# Mutating a nanobody against a P-II family nitrogen regulator

Target, a P-II family nitrogen regulator from Actinomycetota: MMKIEAVVVRDRVETVMEAVEAATGHVGVTVIEAVGHGREKGITHEYRGRVFESRFLPKALMTFVVRDELADAVIEAIADAARTGHENGDGICWMTPVSGVTHNRTGAPLEEKEPA

Starting nanobody: QVQLVETGGGLVQPGGSLRLSCTASGFTFGISLRTWYRQAPGKQRELVAVITRKNNHANYTDSVRGRFTISRDNTKNMVYLQMNSLKPEDTAVYYCNVWAYDSWGQGTQVTVSS

Structure prediction before any mutation:
């Protein structure tokens, strides 16, 4: 199985979920609200009456755990949906192989082909 | 500027088959989900099928699963929808698109009638 993680603009979370569901069907997702500072620069805050925006912008960390054959489709859906059309700050996504994925309710492994 | 051209629609009897084709040009980035939508009279446009670029992974709305097949030819920028076992409820104008693009082609009419 693969864990897919994505840092996206906070306002894109629902759009990303819709794209992943459209591409692969219903997929569980966990969302952590965050602030992030990427390679882009925020608006510089100047002292004495000028607005200085935070260097940390509203982001979300989205986590999906999917079968290996779906991982590329999930990455592609996230990339398509996370684009804002702005010059920077659209985020990144990545995948990590994982093993031992277990249903908390049943204790059954998701990777195992034959249940106990 | 994405330009979208749908072809292959027509009148067919229930249980018949049609193959729709889509040409898309003018997009400048390499990653795109390709889609088919349909709109029946008086209804909202609904997603029918999606296909990824890299692995050609396909997904379908439940009402067409097992009857319709989406495919793509990336060298020609073509997307296809093979529609088998057609039913009167499949009657609609069919549109292809790239994900989240806000312009549409003229579509192609599919009519399933005895």
């Amino acid at each position: 199985m693969m864990k897919i993680e994505a840092v996206v603009v906070r306002d894109r979370v629902e759009t990303v979920m819709e794209a992943v569901e459209a591409a692969t069907g219903h997929v569980g997702v966990t969302v952590i609200e965050a602030v992030g500072h990427g390679r882009e620069k925020g608006i510089t805050h100047e002292y004495r009456g000028r607005v200085f925006e935070s260097r940390f912008l509203p982001k979300a960390l989205m986590t999906f755990v999917v079968r290996d054959e779906l991982a590329d489709a999930v990455i592609e859906a996230i990339a398509d949906a996370a684009r804002t059309g702005h010059e920077n700050g659209d985020g990144i996504c990545w995948m990590t192989p994982v093993s031992g994925v277990t249903h908390n309710r049943t204790g059954a492994p998701l990777e195992e082909k034959e249940p106990a | 500027q994405v330009q979208l051209v749908e072809t292959g629609g027509g009148l067919v009897q229930p249980g018949g088959s049609l193959r729709l084709s889509c040409t898309a040009s003018g997009f400048t980035f390499g990653i795109s989900l390709r889609t088919w939508y349909r709109q029946a009279p008086g209804k909202q446009r609904e997603l029918v099928a999606v296909i990824t670029r890299k692995n050609n992974h396909a997904n379908y709305t439940d009402s067409v699963r097992g009857r319709f097949t989406i495919s793509r030819d990336n060298t020609k920028n073509m997307v296809y929808l093979q529609m088998n076992s057609l039913k009167p409820e499949d009657t609609a104008v069919y549109y292809c698109n790239v994900w989240a693009y806000d312009s549409w082609g003229q579509g192609t009419q599919v009519t399933v009638s005895s």

The site is mainly helical. Two target stretches, Glu18 to Ala23 and Asp72 to Asp80, present small alanines bordered by acidic side chains, with Arg83 in an adjoining loop. The nanobody meets them with its three binding loops (CDRs) and framework residue Leu47.

All structures and binding outcomes here are computed, not measured. Numbering is sequential along each chain, following no antibody scheme, and mutations are always in the binder. Each design is compared with the baseline, the best design so far.

## Phe29Ser + Ala100Pro

Problem: Phe29 in CDR1 packs against target Arg83, while Ala100 in CDR3 has no steady contact. Does Phe29Ser + Ala100Pro improve or worsen predicted binding?

Solution: It worsens it, and no reliable pose emerges. Losing the ring or constraining CDR3 with proline could be responsible.

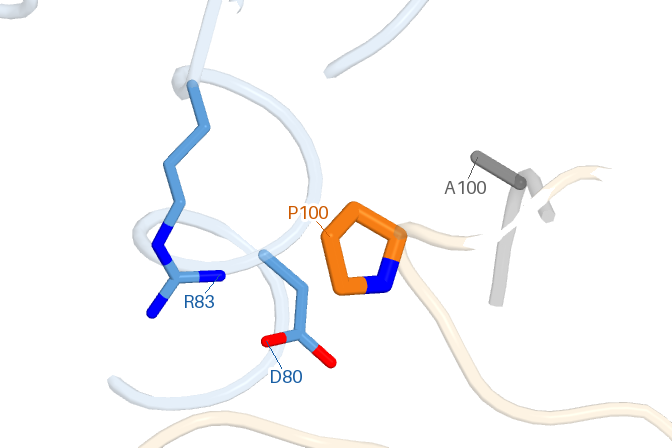
Ala100Pro overlaid on the baseline pose near target Asp80 and Arg83, with the old side chain gray, the new one orange and target residues blue. In every panel, a dashed line is a polar contact in that particular model; some don't hold up in repeat predictions, and the text doesn't count them.

## Trp99Leu

Problem: Trp99 in CDR3 covers target Glu18, Ala19 and Ala22. Is Trp99Leu predicted to be the better binder?

Solution: No, it is predicted worse, with uncertain placement. Leucine is hydrophobic too, but may cover this alanine patch less well than a flat ring.

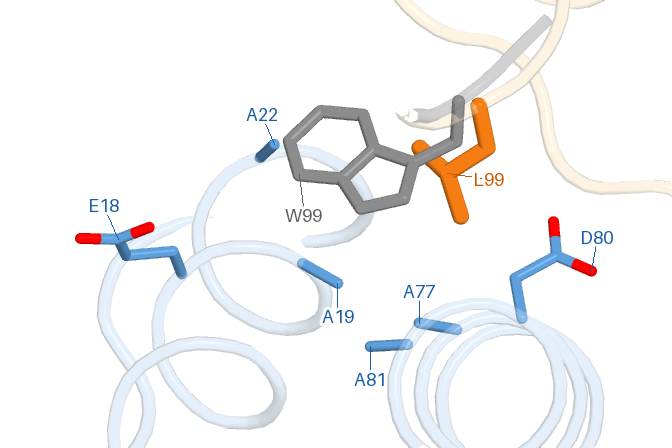
Trp99Leu overlaid near target Glu18, Ala19 and Ala22.

## Ile31Gly + Thr52Gly + Trp99Leu

Problem: Ile31 touches target Glu76, Thr52 in CDR2 touches target Ala73 and Glu76, and Trp99 covers the target's Ala19 patch. How does predicted binding shift, if at all, with these mutations?

Solution: It shifts downward, without a dependable pose. Every loop gives up packing surface, but Trp99Leu is already unfavorable alone, so the glycines' effect is unknown.

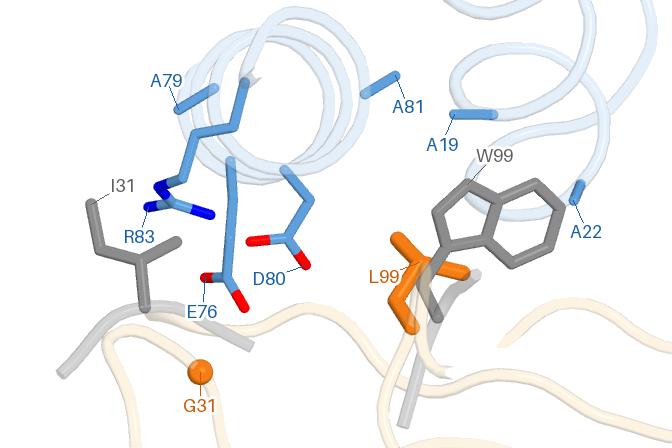
Trp99Leu and Ile31Gly overlaid near target Ala19, Glu76 and Asp80.

## Phe29Tyr + Ile31Glu + Leu33Phe

Problem: In CDR1, Phe29 meets target Arg83 and Ile31 meets target Glu76. Leu33 rests on target Ala77 and Asp80, bonding to the latter through its backbone. State how these mutations alter the modelled interaction.

Solution: It is diminished, and the docking is unclear. Glu31 may be repelled by the acidic helix, or Phe33 may crowd it.

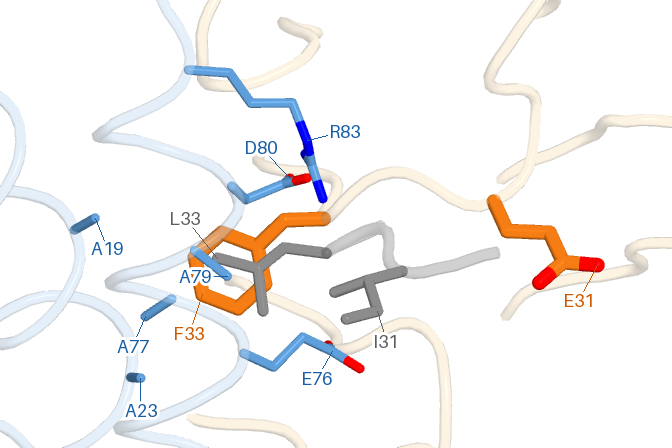
Leu33Phe and Ile31Glu near target Glu76, Ala77 and Asp80.

## Arg53Lys + Asn59Leu + Trp99Asp

Problem: Arg53's backbone bonds to target Glu76. Asn59 bonds to target Ala22's backbone and touches target Ala23, while Trp99 covers target Glu18, Ala19 and Ala22. Do these mutations improve or worsen predicted binding?

Solution: They worsen it, leaving no trustworthy pose. Leucine's side chain cannot hydrogen-bond, and aspartate brings negative charge toward target Glu18. Either could matter.

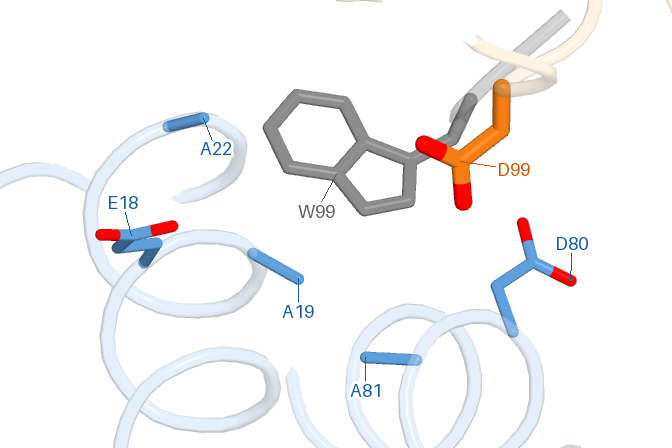
Trp99Asp overlaid near target Glu18, Ala19 and Ala22.

## Gly30Pro

Problem: Gly30 in CDR1 makes no steady target contact. Is Gly30Pro predicted to bind better?

Solution: Yes, and it becomes the baseline. Pro30 has no steady contact either, so contacts here do not explain the gain. Replacing flexible glycine may help shape the loop.

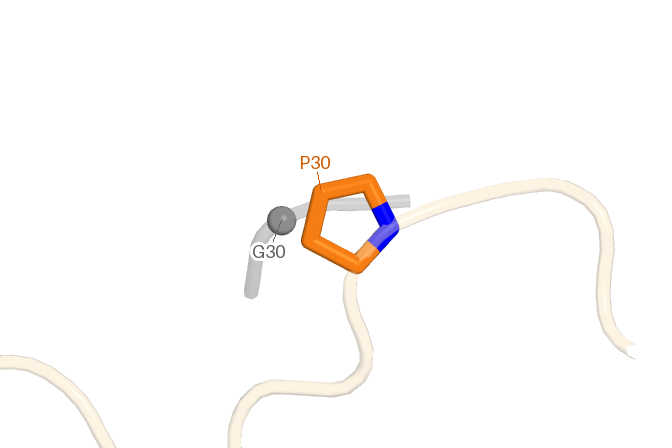
Gly30Pro, with no target residue close enough to draw.

## Ala100Glu

Problem: Ala100 has no lasting partner on the target. How does predicted binding shift with Ala100Glu?

Solution: It shifts sharply downward, with no settled pose. Although target Arg12 is nearby, a negative charge may be poorly accommodated beside this largely acidic site.

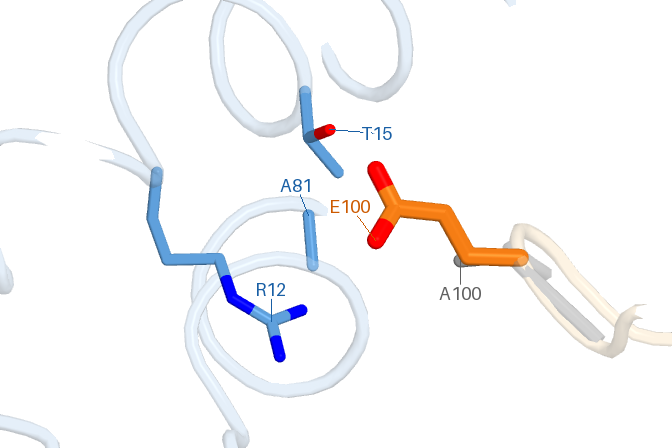
Ala100Glu overlaid near target Arg12, Thr15 and Ala81.

## Phe29Ser + Thr52Ala + His57Phe

Problem: Phe29 now only grazes target Arg83. Thr52 rests on target Ala73, and His57 on target Leu70 and Ala73. State how these mutations alter the modelled interaction.

Solution: It is greatly diminished, and placement is unreliable. A ring leaves CDR1 while CDR2 loses polar groups, and their effects cannot be separated.

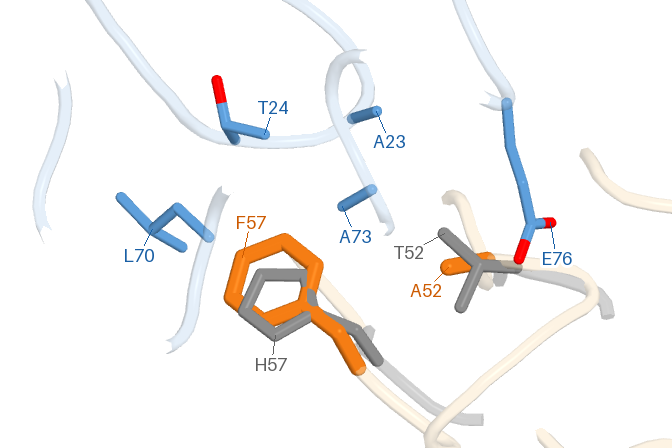
His57Phe and Thr52Ala overlaid near target Leu70 and Ala73.

## Phe29Thr

Problem: Phe29 lightly brushes target Arg83. Does Phe29Thr improve or worsen predicted binding?

Solution: It worsens it greatly, yielding no credible pose. Such a faint contact hardly explains the loss, so the ring may also support CDR1's shape.

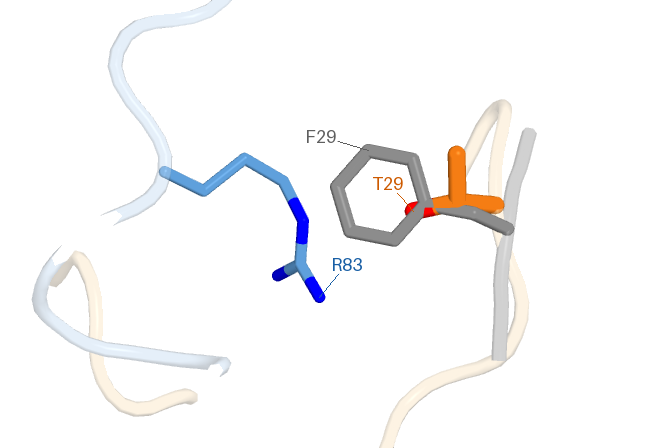
Phe29Thr overlaid near target Arg83.

## Leu33Pro

Problem: Leu33 lies against target Glu76, Ala77 and Asp80, with a backbone hydrogen bond to Asp80. Is Leu33Pro predicted to bind better?

Solution: No, it is predicted far worse, with uncertain docking. Proline lacks the backbone NH that probably donates this bond, and it cannot reach as far as leucine.

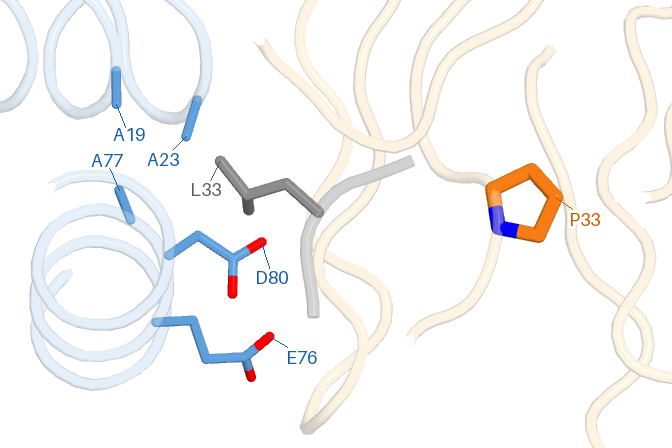
Leu33Pro overlaid near target Glu76, Ala77 and Asp80.

## Phe29Leu + Leu33Phe

Problem: Phe29 skims target Arg83, and Leu33 sits on target Glu76, Ala77 and Asp80. How does predicted binding shift when the two trade residue types?

Solution: It shifts steeply downward, without a reliable pose. Both stay hydrophobic, which suggests that shape matters at one or both positions.

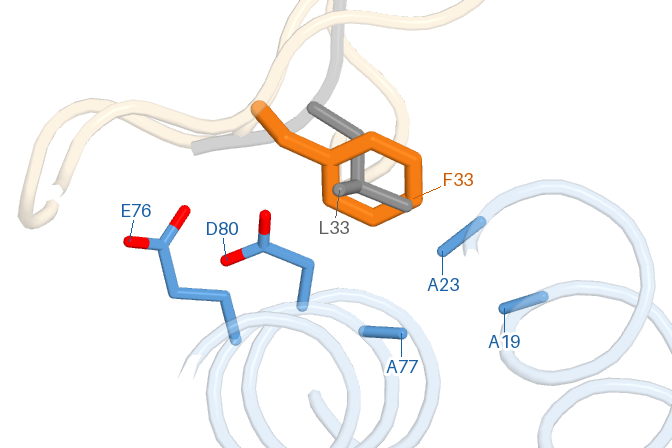
Leu33Phe near target Ala23, Ala77 and Asp80.

## Thr52His

Problem: Thr52 sits against target Ala73. State how Thr52His alters the modelled interaction.

Solution: It is greatly diminished, and no convincing pose forms. CDR2 approaches the helix closely here, probably leaving too little room for a ring.

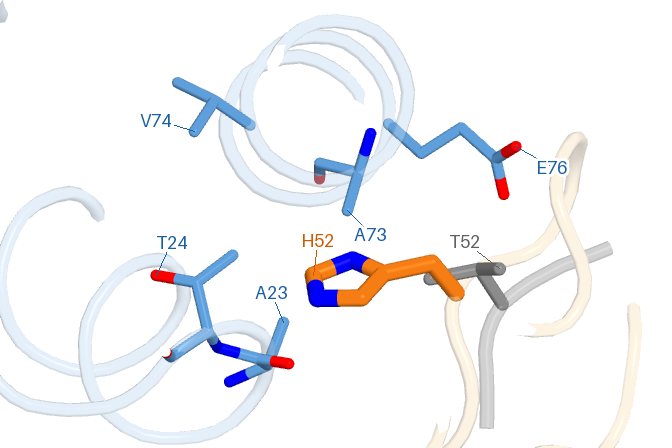
Thr52His overlaid near target Ala73, Val74 and Glu76.

## Ile31Phe + Ala100Gln

Problem: Ile31 just reaches target Asp80, and Ala100 lacks a steady contact. Does Ile31Phe + Ala100Gln improve or worsen predicted binding?

Solution: It improves it, and both mutations enter the baseline. Gln100 hydrogen-bonds to target Arg12, and Phe31 grazes target Asp80 and Arg83. Pro30 now packs against that arginine and bonds to it through its backbone. Glutamine offers glutamate's reach without its charge, which may suit this spot, though Phe31 could also contribute.

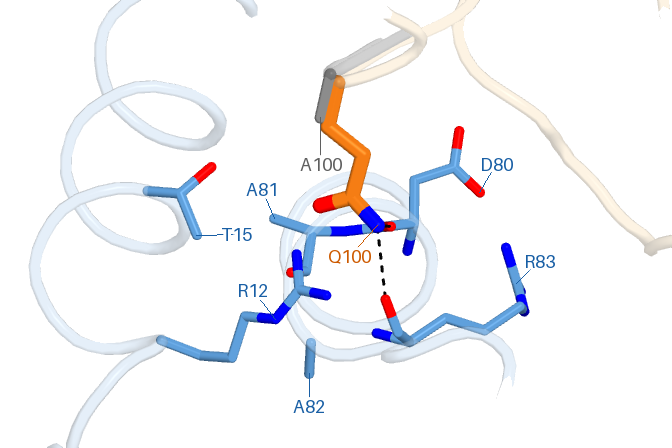
Ala100Gln near target Arg12, Asp80 and Ala81.

## Asn56Gln + Trp99Phe + Tyr101Gly

Problem: Trp99 covers target Glu18, Ala19, Ala22 and Ala81, while Asn56 and Tyr101 have no steady contacts. Is this variant predicted to bind better?

Solution: Yes, and all three mutations carry forward. Phe99 keeps target Glu18 and Ala19, while Gln56 and Gly101 stay off the interface. Gln100 gains a hydrogen bond to target Ala81's backbone. A smaller ring or more flexible CDR3 may let it settle closer, but no mutation is isolated.

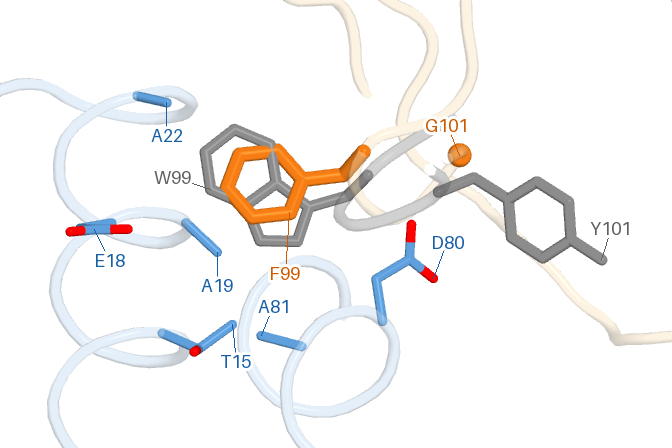
Trp99Phe and Tyr101Gly near target Glu18, Ala19 and Ala81.

## Phe31Arg + Thr52His + Gln100Ile

Problem: Phe31 brushes target Asp80 and Arg83, and Thr52 touches target Ala73. Gln100 rests on target Ala81 and bonds to target Arg12 and the backbone of Asp80, Ala81 and Arg83. How does predicted binding shift with these mutations?

Solution: It shifts far downward, with no dependable placement. Isoleucine cannot make glutamine's side-chain bonds, though Thr52His, unfavorable alone earlier, may be explanation enough.

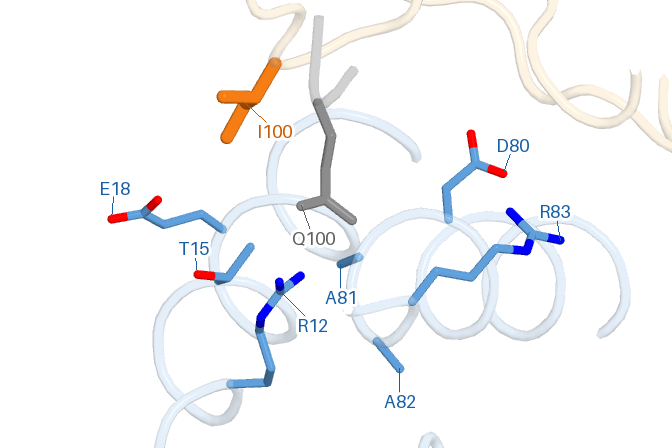
Gln100Ile overlaid near target Arg12, Asp80, Ala81 and Arg83.

## Pro30Ser + Lys54Arg + Phe99Tyr

Problem: Pro30 touches and bonds to target Arg83, and Phe99 covers target Glu18 and Ala19. Lys54 forms a salt bridge with target Asp72 and bonds through its backbone to target Glu76. State how these mutations alter the modelled interaction.

Solution: It is greatly diminished. Ser30 loses target Arg83. Arg54 keeps the backbone bond but loses the salt bridge, despite its positive charge. Tyr99 shifts to target Ala19 and Ala81, while Gln100 loses its hold on target Asp80 and Ala81. The added hydroxyl may displace Gln100, and the missing salt bridge may also count.

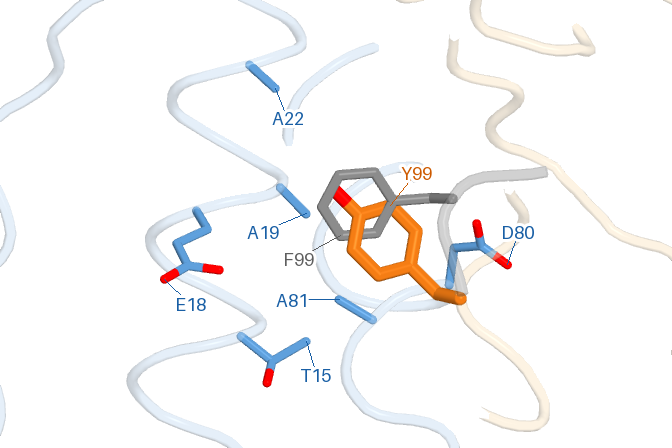
Phe99Tyr near target Ala19, Asp80 and Ala81.

## Pro30Ser + Thr52Ser

Problem: Pro30 engages target Arg83 by packing and a backbone bond, and Thr52 rests on target Ala73. Does Pro30Ser + Thr52Ser improve or worsen predicted binding?

Solution: It improves it, and both serines join the baseline. Ser52 keeps target Ala73, and Ser30 grazes target Asp80 and Arg83. Phe29 now packs against target Arg83 and Gly85, and Phe31 against target Asp80. Meanwhile His57 leaves target Ala73, and Gln100 loses its bonds to target Arg12 and Asp80. Better seating of the CDR1 rings may outweigh these losses. This also suggests that the previous design suffers mainly from Lys54Arg or Phe99Tyr.

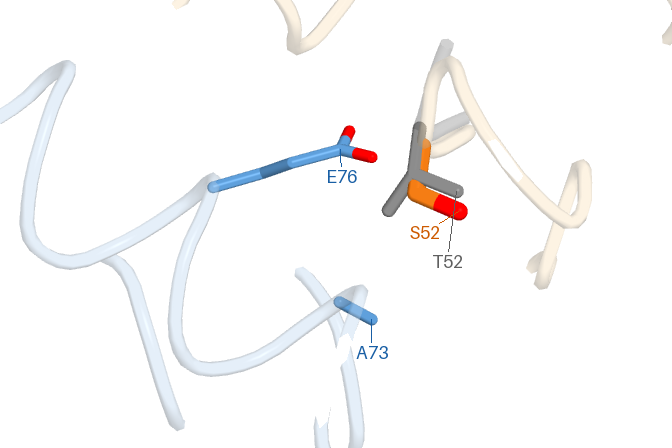
Thr52Ser near target Ala73 and Glu76.

## Val50Ile + Ser52Lys

Problem: Val50 in CDR2 lies on target Ala22 and Ala23, and Ser52 on target Ala73. Is Val50Ile + Ser52Lys predicted to bind better?

Solution: No, it is predicted far worse, and its pose is uncertain. Both mutations add bulk against the helices. Crowding probably outweighs any attraction between lysine and target Glu76.

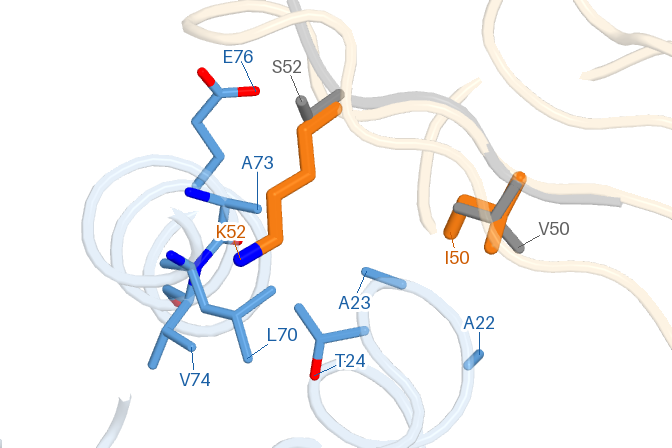
Ser52Lys and Val50Ile overlaid near target Ala22, Ala23, Ala73 and Glu76.

## Ser30Gly + Ser52Thr + Phe99Trp

Problem: Ser30 skims target Asp80 and Arg83, Ser52 touches target Ala73, and Phe99 covers target Glu18, Ala19 and Ala22. How does predicted binding shift when all three revert to their starting residues?

Solution: It shifts downward. Thr52 adds target Glu76, Trp99 adds target Ala81, and His57 regains target Ala73. However, Gly30 has no steady contact, and Phe29, Phe31 and Leu47 lose target Gly85, Asp80 and Ala22, respectively. Larger side chains or a looser CDR1 may unsettle the surrounding fit.

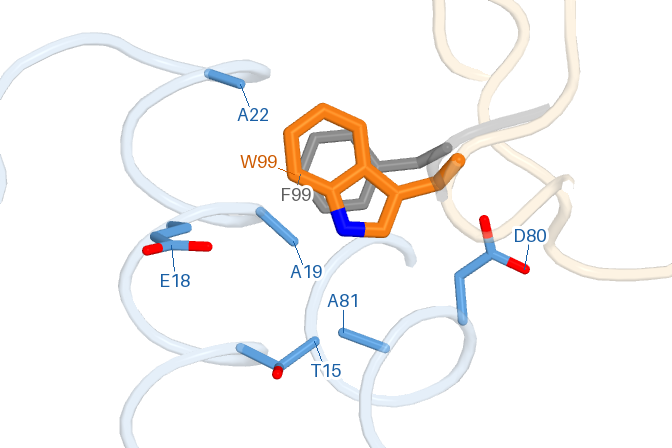
Phe99Trp near target Glu18, Ala19, Ala22 and Ala81.

## What this target wants from a binder

The best design carries Gly30Ser + Ile31Phe + Thr52Ser + Asn56Gln + Trp99Phe + Ala100Gln + Tyr101Gly. It is predicted to bind far better than the start, with a confidently modelled interface.

Final sequence: QVQLVETGGGLVQPGGSLRLSCTASGFTFSFSLRTWYRQAPGKQRELVAVISRKNQHANYTDSVRGRFTISRDNTKNMVYLQMNSLKPEDTAVYYCNVFQGDSWGQGTQVTVSS

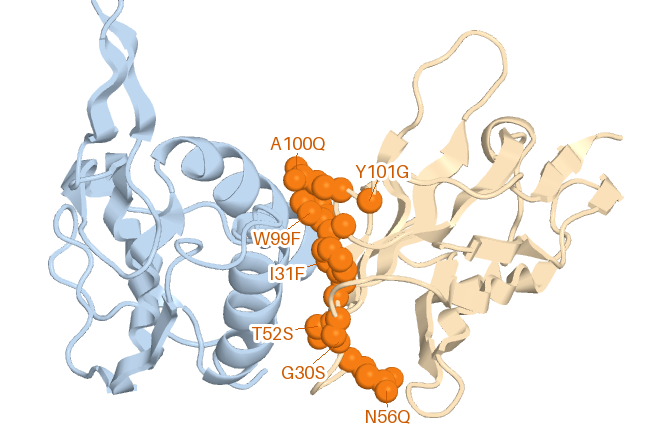
The final complex, with the target pale blue, the binder pale orange and side chains that differ from the start as orange spheres.

The predictions favor close hydrophobic packing over the target's alanines. Binder Leu33 covers target Ala23 and Ala77, Val50 and Leu47 meet target Ala22, and Phe99 lies across target Glu18, Ala19 and Ala22. In CDR1, they favor Phe29 against target Arg83 and Gly85, with Phe31 against target Asp80. Position 52 suits a small residue such as serine, and position 30 fares better with serine or proline than with glycine.

Polar contacts surround this packing. The backbones of binder Ser32 and Leu33 bond to target Asp80, and those of Arg53 and Lys54 to target Glu76. Lys54 also pairs with target Asp72, Asn59 bonds to the backbone of target Glu21 and Ala22, and His57 rests on target Thr24 and Leu70. Neutral glutamine is favored at binder position 100, although its contacts do not persist in the final model.

The clearest things to avoid in the binder, each predicted unfavorable alone, are threonine at 29, proline at 33, histidine at 52, leucine at 99 and glutamate at 100. With less certainty, the predictions also disfavor extra bulk at 33 and 50, and swapping Lys54 for arginine or Phe99 for tyrosine.